The surface covered by the binder was a helical, largely acidic face of the lysozyme inhibitor LprI-like N-terminal domain-containing protein from Halomonas. The binder was a nanobody (VHH) of 117 residues. All structures and outcomes described here came from computation, and none was measured in an experiment.

Target sequence: MMHTAIRHSIGILLLAAPMTGLAQGEAPPTRGSHPIDLKADSCMEEGEWHTPAMLDCAADAYDDWQAEVERLASRLSGRLGGEARDALALAQQQWALARDADFAFIAAYYADLQHAEEGYADDETREMIGDTPWPLAEQLRRNAVLEDRAYQLQRYLDGLEELPGRSSLPR

Starting binder sequence: QVQLVESGGGLVQAGGSLRLSCAASGIDFGMSRMAWYRQDPGKQRALVARIGVGGKTYYDDSVKGRFTISRDNAKNTVHLQMNSLKPEDTAVYYCNARNLSTEVEYWGQGTQVTVSS

Residues are numbered sequentially along each chain, not by an antibody scheme. At the start, the binder's CDR1 and CDR2 loops lay mainly against target Pro52, Leu55, Asp56, Asp60 and Asp63, while CDR3 extended to target Gln139 and Arg142. Every substitution was made in the binder, and each mutant was compared with the reference, the best design up to that point.

## Mutant 1: Arg33His + Arg50Lys

The Arg33His + Arg50Lys variant showed greatly reduced predicted binding. In the reference, Arg33 in CDR1 and Arg50 in CDR2 both formed salt bridges with target Asp60 and Asp63, whereas the mutant could not be placed reliably on the target. Histidine is shorter and mostly uncharged, and lysine lacks arginine's broad hydrogen-bonding tip, so either could have disturbed this charged cluster.

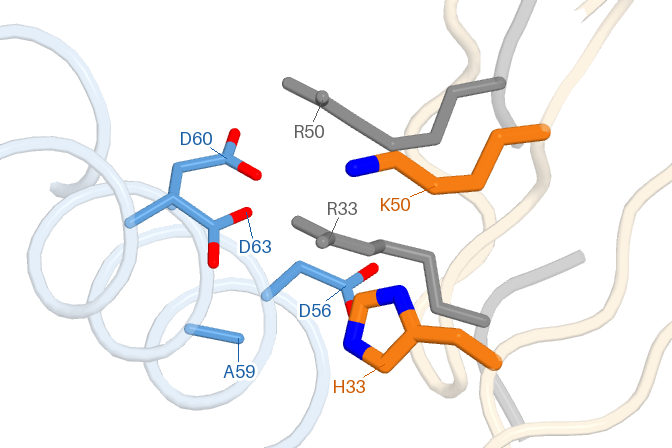
Arg33His + Arg50Lys near target Asp60 and Asp63, with old side chains in gray, new ones in orange and target residues in blue. Dashes in these pictures mark polar contacts in a single prediction; the description keeps to bonds found in a majority of the models.

## Mutant 2: Gly54Val + Gly55Lys

Gly54Val + Gly55Lys was classified as strongly affinity-reducing in the prediction. Both CDR2 glycines had hydrogen-bonded to target Asp56 through their backbone, and no dependable pose remained without them. Glycine permits tight turns that other residues resist, so the loop may have lost its shape, although the pair did not reveal which position mattered.

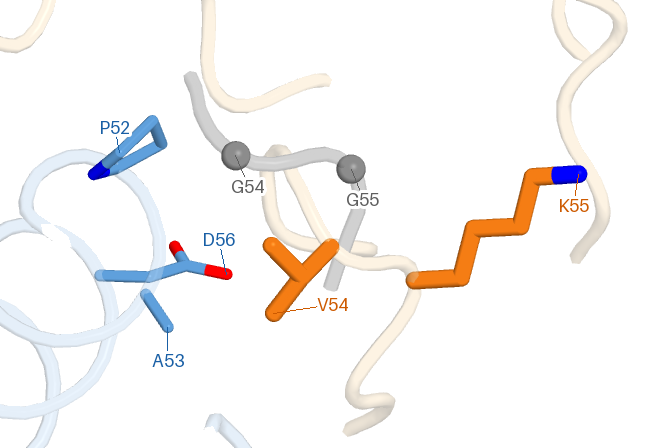
Gly54Val + Gly55Lys beside target Pro52, Ala53 and Asp56.

## Mutant 3: Arg33Tyr + Val53His

Arg33Tyr + Val53His was predicted to disfavor binding heavily. Besides removing the charge of Arg33, it replaced CDR2 Val53, which had rested against target Pro52 and Leu55 and made a backbone hydrogen bond to target Asp56. The mutant's placement was uncertain, and either the lost charge or the larger, more polar side chain at 53 might have been responsible.

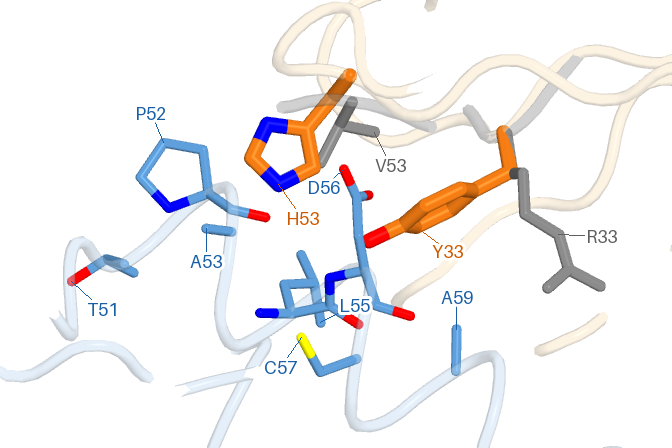
Arg33Tyr + Val53His overlaid on the reference pose, near target Pro52, Leu55 and Asp56.

## Mutant 4: Lys56Tyr

The Lys56Tyr variant showed much weaker modelled binding. Lys56 in CDR2 had lain along target Cys43 and Asp56 and formed a salt bridge with target Asp60. Tyrosine gave no trustworthy pose, suggesting that a neutral ring was a poor substitute for a flexible, positive side chain among these acids.

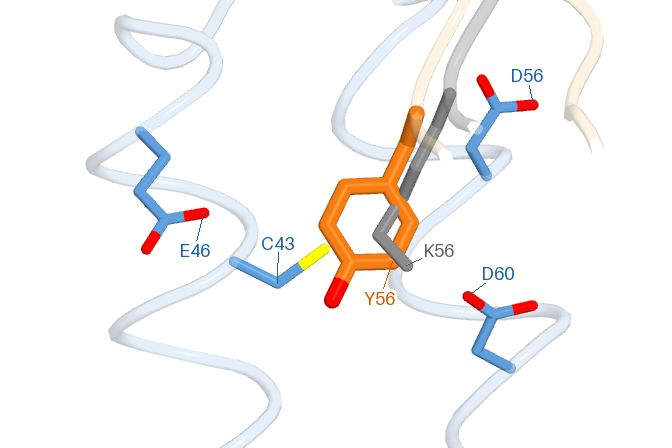
Lys56Tyr with target Cys43, Glu46, Asp56 and Asp60.

## Mutant 5: Val104Ala

Val104Ala was computed to be affinity-neutral. Neither side chain at this CDR3 position touched the target consistently, which probably explained the tolerance. Elsewhere, binder Met31 lost its contact with target Leu55 at no evident cost. The substitution was not kept.

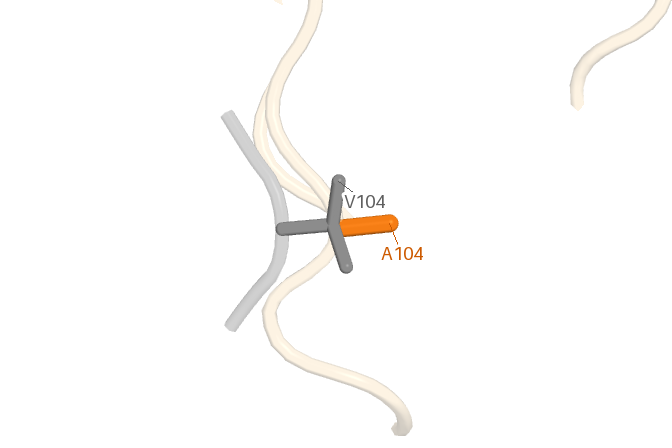
Val104Ala, with no target residue close enough to be drawn.

## Mutant 6: Gly54Ser + Leu100Gln

Gly54Ser + Leu100Gln disfavored binding in the model. Leu100 in CDR3 had nestled against target Leu55 and Ala59, with a backbone hydrogen bond to target Arg142, while Gly54 had bonded to target Asp56. The mutant had no well-defined pose. A polar amide on a hydrophobic patch and a side chain in the glycine turn were both plausible causes.

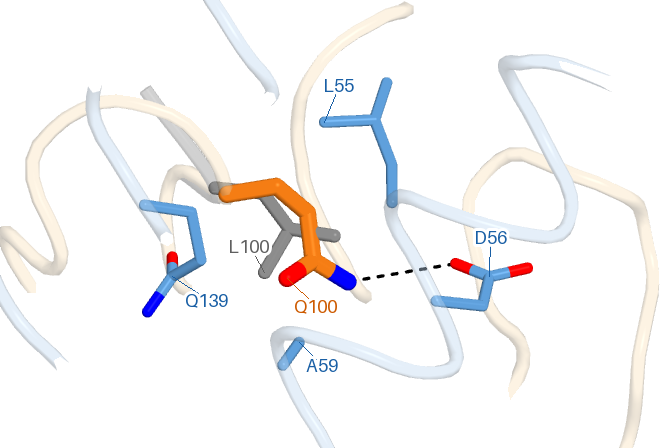
The Leu100Gln substitution near target Leu55, Ala59 and Gln139.

## Mutant 7: Arg33Val

The Arg33Val variant showed a large drop in predicted binding, and its position on the target became uncertain. Valine could neither reach nor neutralize target Asp60 and Asp63 as arginine had. Because this substitution stood alone, it pointed to Arg33 as an anchor of the interface.

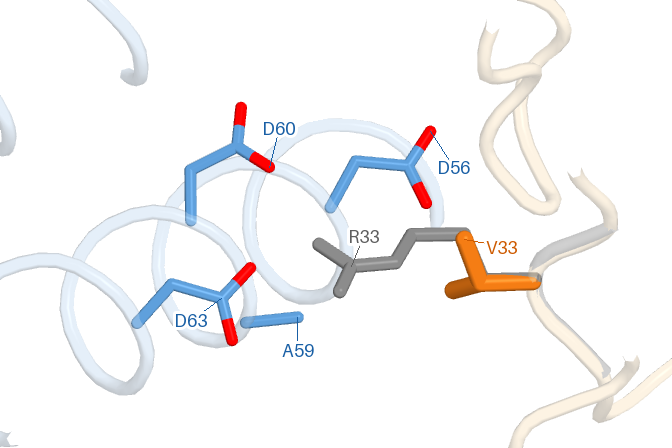
Arg33Val overlaid on the reference pose, facing target Asp60 and Asp63.

## Mutant 8: Leu100Met

For Leu100Met, the computed classification was strongly affinity-reducing. Leucine's fit against target Leu55 and Ala59 gave way to a complex that could not be modelled with confidence. Methionine is also hydrophobic, but unbranched and more flexible, so the patch appeared to select for shape as well as hydrophobicity.

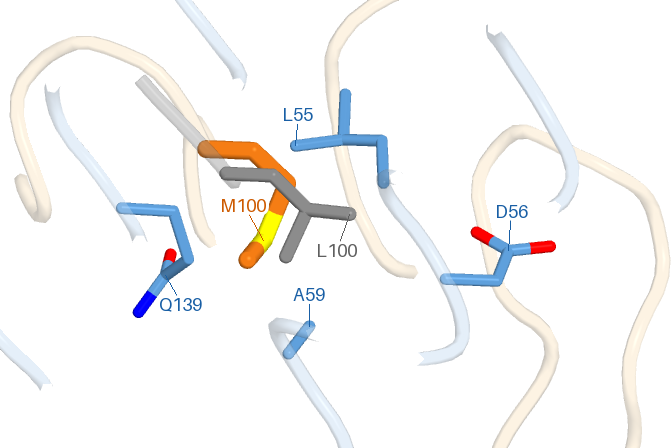
Leu100Met next to target Leu55 and Ala59.

## Mutant 9: Gly55Phe

Gly55Phe had a neutral influence on predicted binding and was not adopted. The glycine's backbone hydrogen bond to target Asp56 was replaced by only a glancing contact with that residue. Position 55 evidently had room for a bulky group, which cast more suspicion on Val54 in mutant 2, although Lys55 had not been examined alone.

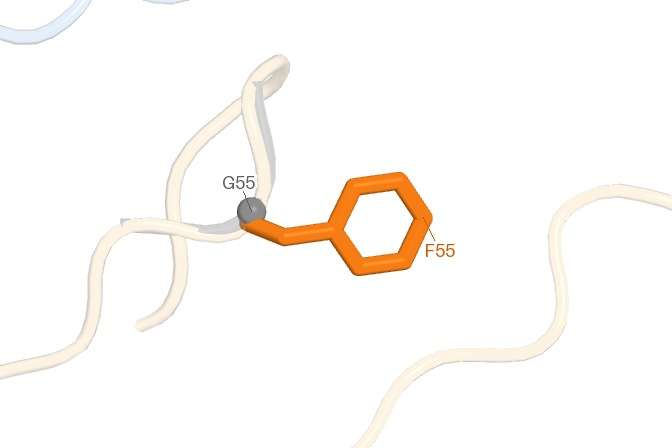
Gly55Phe, with no target residue near enough to appear.

## Mutant 10: Gly52Lys

The Gly52Lys variant was predicted to bind far more weakly. Gly52 in CDR2 had only grazed target Asp56, and lysine left the binder without a reliable pose. A positive charge might have seemed suited to this acidic face, but there was probably no room for the side chain, or the loop depended on glycine's flexibility.

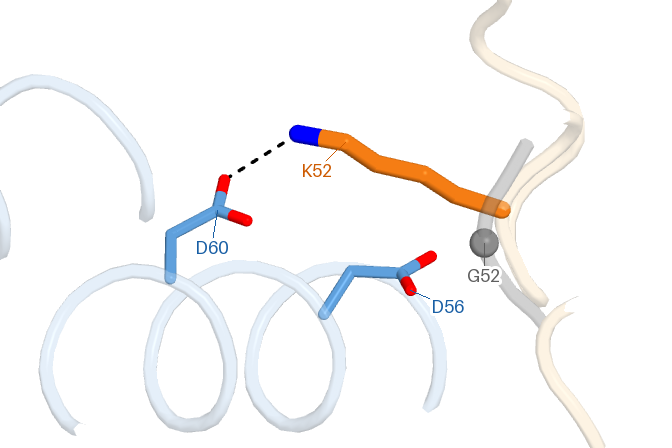
Gly52Lys near target Asp56 and Asp60.

## Mutant 11: Val53Asn

Val53Asn was classed as severely affinity-reducing by the prediction. Valine had covered target Pro52 and Leu55, whereas asparagine yielded no convincing placement. The two side chains are similar in size, so the likely problem was a polar group on a nonpolar spot.

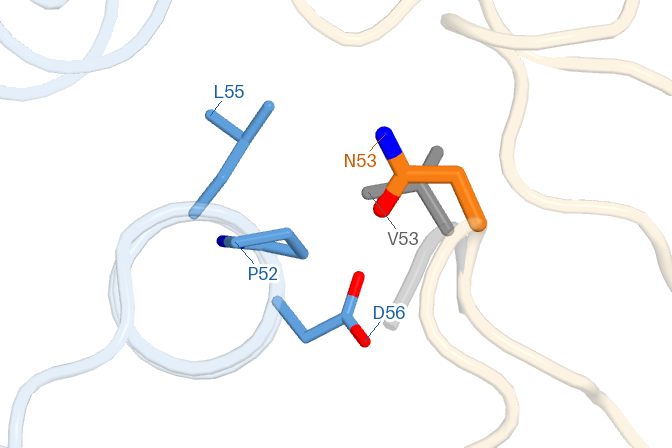
Val53Asn overlaid on the reference pose, beside target Pro52, Leu55 and Asp56.

## Mutant 12: Met31Val + Arg98Tyr

Met31Val + Arg98Tyr left predicted binding about the same and was not carried forward. In CDR1, Val31 kept methionine's contact with target Pro135 but not with target Leu55. In CDR3, Tyr98 made no lasting contact where arginine had formed a salt bridge with target Asp63.

Elsewhere, binder Lys56 and Glu103 gained hydrogen bonds to target Asp56 and Tyr62, respectively. Binder Arg33 lost its bridge to target Asp60, and packing lapsed between binder Val53 and target Pro52 and between binder Glu103 and target Arg142. Gains may have offset losses, but Arg98 seemed more dispensable than Arg33.

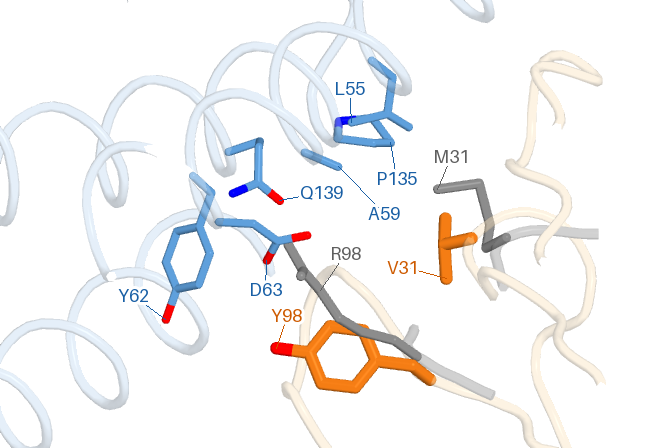
Met31Val + Arg98Tyr with target Leu55, Tyr62, Asp63 and Pro135.

## Mutant 13: Lys56Arg + Glu103Asn

The Lys56Arg + Glu103Asn variant showed greatly improved predicted binding and became the reference. Arg56 retained lysine's contacts with target Cys43, Asp56 and Asp60 and added a salt bridge to target Glu46. In CDR3, Asn103 gave up glutamate's hydrogen bond to target Gln139 and salt bridge with target Arg142, but still lay against Arg142 and hydrogen-bonded to target Tyr62. Binder Met31 lost touch with target Leu55, and binder Gly55 lost its bond to target Asp56.

Arginine's wider reach may have helped, as may the removal of a negative charge facing an acidic protein. The two contributions could not be separated.

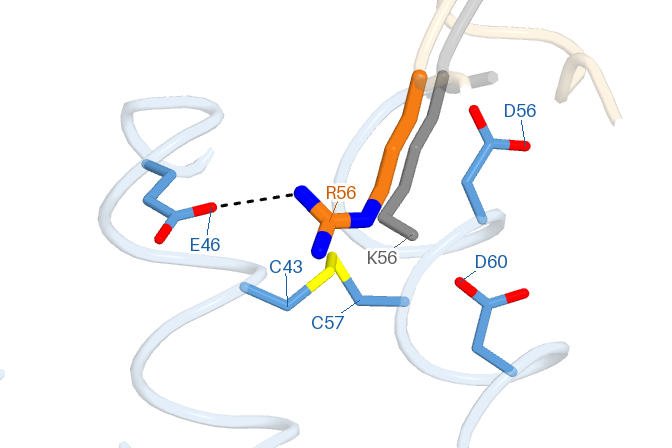
The Lys56Arg substitution among target Cys43, Glu46, Asp56 and Asp60.

## Mutant 14: Asn103Phe

Asn103Phe was computed to be affinity-enhancing and became the next reference, with Arg56 retained. Phenylalanine traded the hydrogen bond to target Tyr62 for broader packing across target Glu138, Gln139 and Arg142. Long polar side chains have nonpolar stems on which a ring can rest. That packing apparently outweighed the loss of binder Met31's contact with target Pro135, binder Arg56's bridge to target Asp60 and binder Leu100's backbone bond to target Arg142.

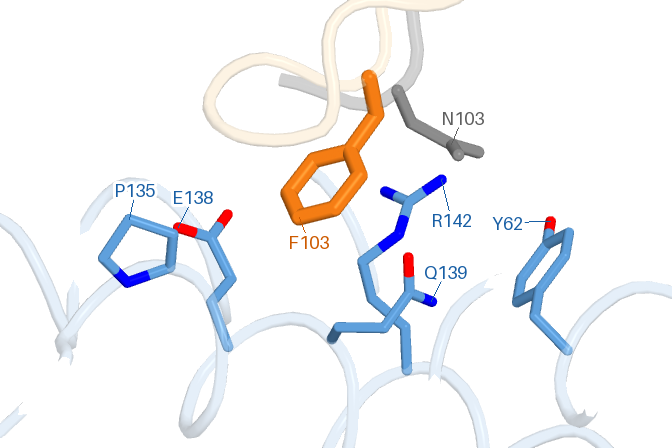
Asn103Phe near target Tyr62, Glu138, Gln139 and Arg142.

## Mutant 15: Arg50Lys

Arg50Lys strongly disfavored modelled binding. Arg50 in this reference bridged to target Asp60, and lysine reached both Asp60 and Asp63, so the local contacts did not explain the result. However, binder Arg33 lost its bridge to target Asp60, and binder Phe103 shifted from target Glu138 and Gln139 toward target Tyr62. Preserving the charge may not have been enough to preserve the surrounding geometry.

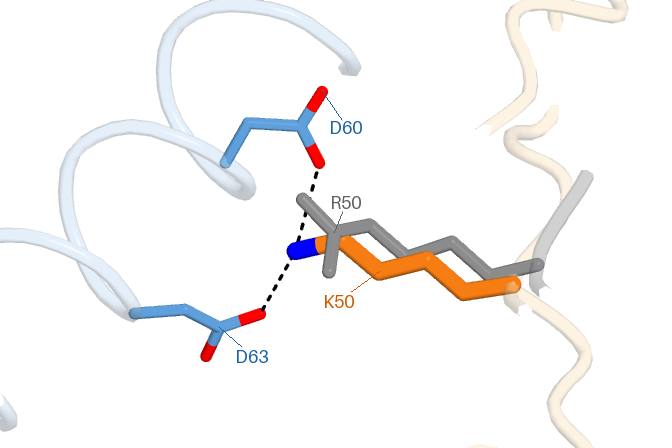
Arg50Lys facing target Asp60 and Asp63.

## Mutant 16: Val53His

The Val53His variant showed sharply reduced predicted binding. Histidine kept the backbone bond to target Asp56, packed against target Pro52 and Asp56, and hydrogen-bonded to the Pro52 backbone, but it lost valine's contact with target Leu55.

Binder Leu100 also left target Leu55 and Ala59, and binder Arg33 lost its bridge to target Asp60. Binder Arg50 settled against target Asp60 and Asp63 but approached the like charge of target Lys39. As with asparagine, a polar side chain seemed ill-suited here, and the larger ring may have displaced the binder.

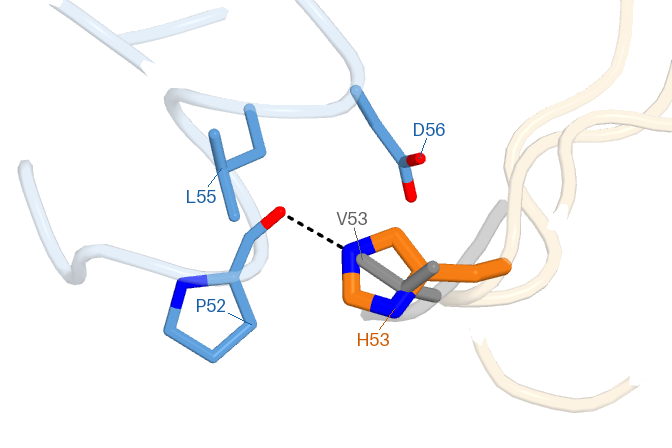
Val53His beside target Pro52, Leu55 and Asp56.

## Mutant 17: Arg33Pro

The prediction classified Arg33Pro as strongly affinity-reducing. The salt bridges to target Asp60 and Asp63 were no longer possible, and no credible pose emerged. Proline may have strained the backbone, but the loss of the long, positive side chain was the feature common to every replacement at this position.

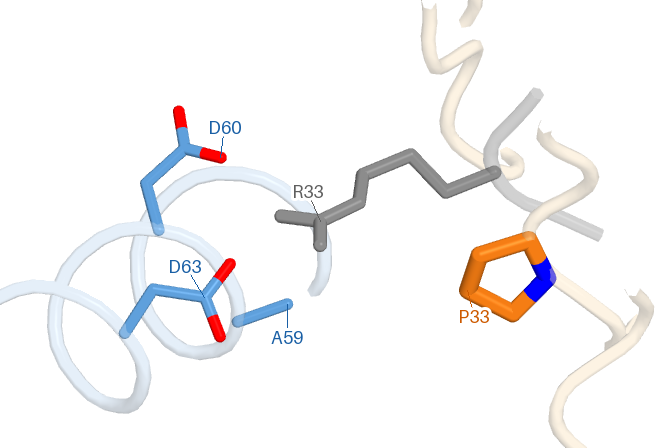
Arg33Pro near target Ala59, Asp60 and Asp63.

## Mutant 18: Gly52Glu + Ser101Ile

Gly52Glu + Ser101Ile was expected to disfavor binding markedly. In the reference, Gly52 skimmed target Asp56 and CDR3 Ser101 rested on target Pro135, but the mutant's placement was unresolved. With both lysine and glutamate at 52 appearing in poor designs, crowding seemed a better explanation than charge, though Ile101 could also have contributed.

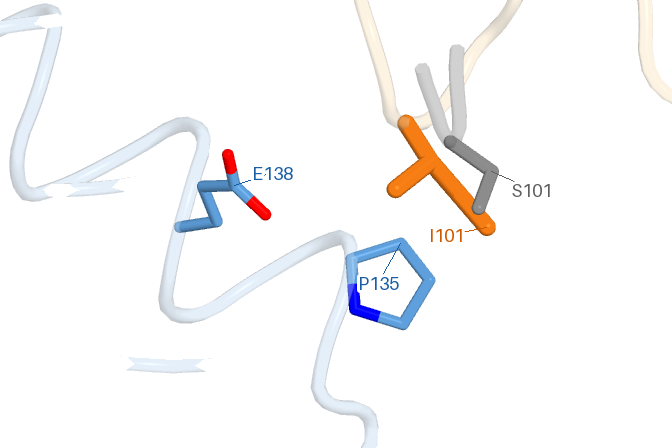
The Ser101Ile substitution overlaid on the reference pose, near target Pro135 and Glu138.

## The final design and the target's preferences

The best design was mutant 14, which differed from the start by Lys56Arg + Glu103Phe. Its predicted binding was far better than that of the starting nanobody, and its interface was modelled with confidence.

Final binder sequence: QVQLVESGGGLVQAGGSLRLSCAASGIDFGMSRMAWYRQDPGKQRALVARIGVGGRTYYDDSVKGRFTISRDNAKNTVHLQMNSLKPEDTAVYYCNARNLSTFVEYWGQGTQVTVSS

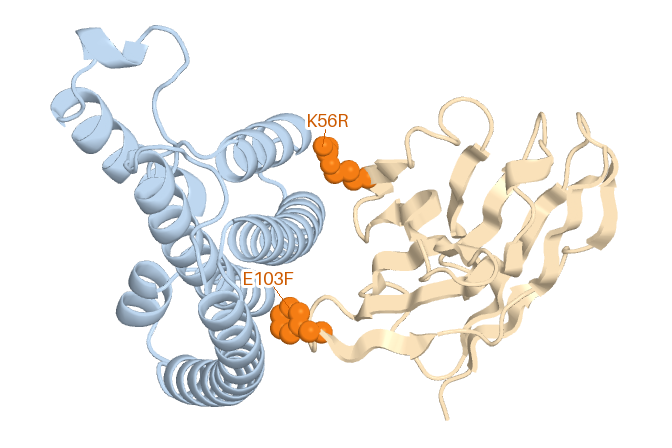
The whole final complex, with the target in pale blue, the binder in pale orange and the side chains at positions 56 and 103 as orange spheres.

The predictions favored positive side chains over the target's acidic stretch: binder Arg33 against target Asp60 and Asp63, binder Arg50 against target Asp60, and binder Arg56 against target Glu46 and Cys43, although the advantage of Arg56 over lysine was never isolated. They also favored well-fitted nonpolar groups, with binder Val53 on target Pro52 and Leu55, binder Leu100 on target Leu55 and Ala59, and binder Phe103 across target Glu138, Gln139 and Arg142.

Glycine appeared the safest choice at binder position 52 and, on evidence from paired substitutions only, at 54, whose backbone bonded to target Asp56. Binder positions 55 and 104, and 31 and 98 together, tolerated the changes tried without predicted benefit. The predictions argued against uncharged residues at binder positions 33 and 56, polar ones at 53, long side chains at 52, and even the conservative exchanges of lysine for Arg50 and methionine for Leu100.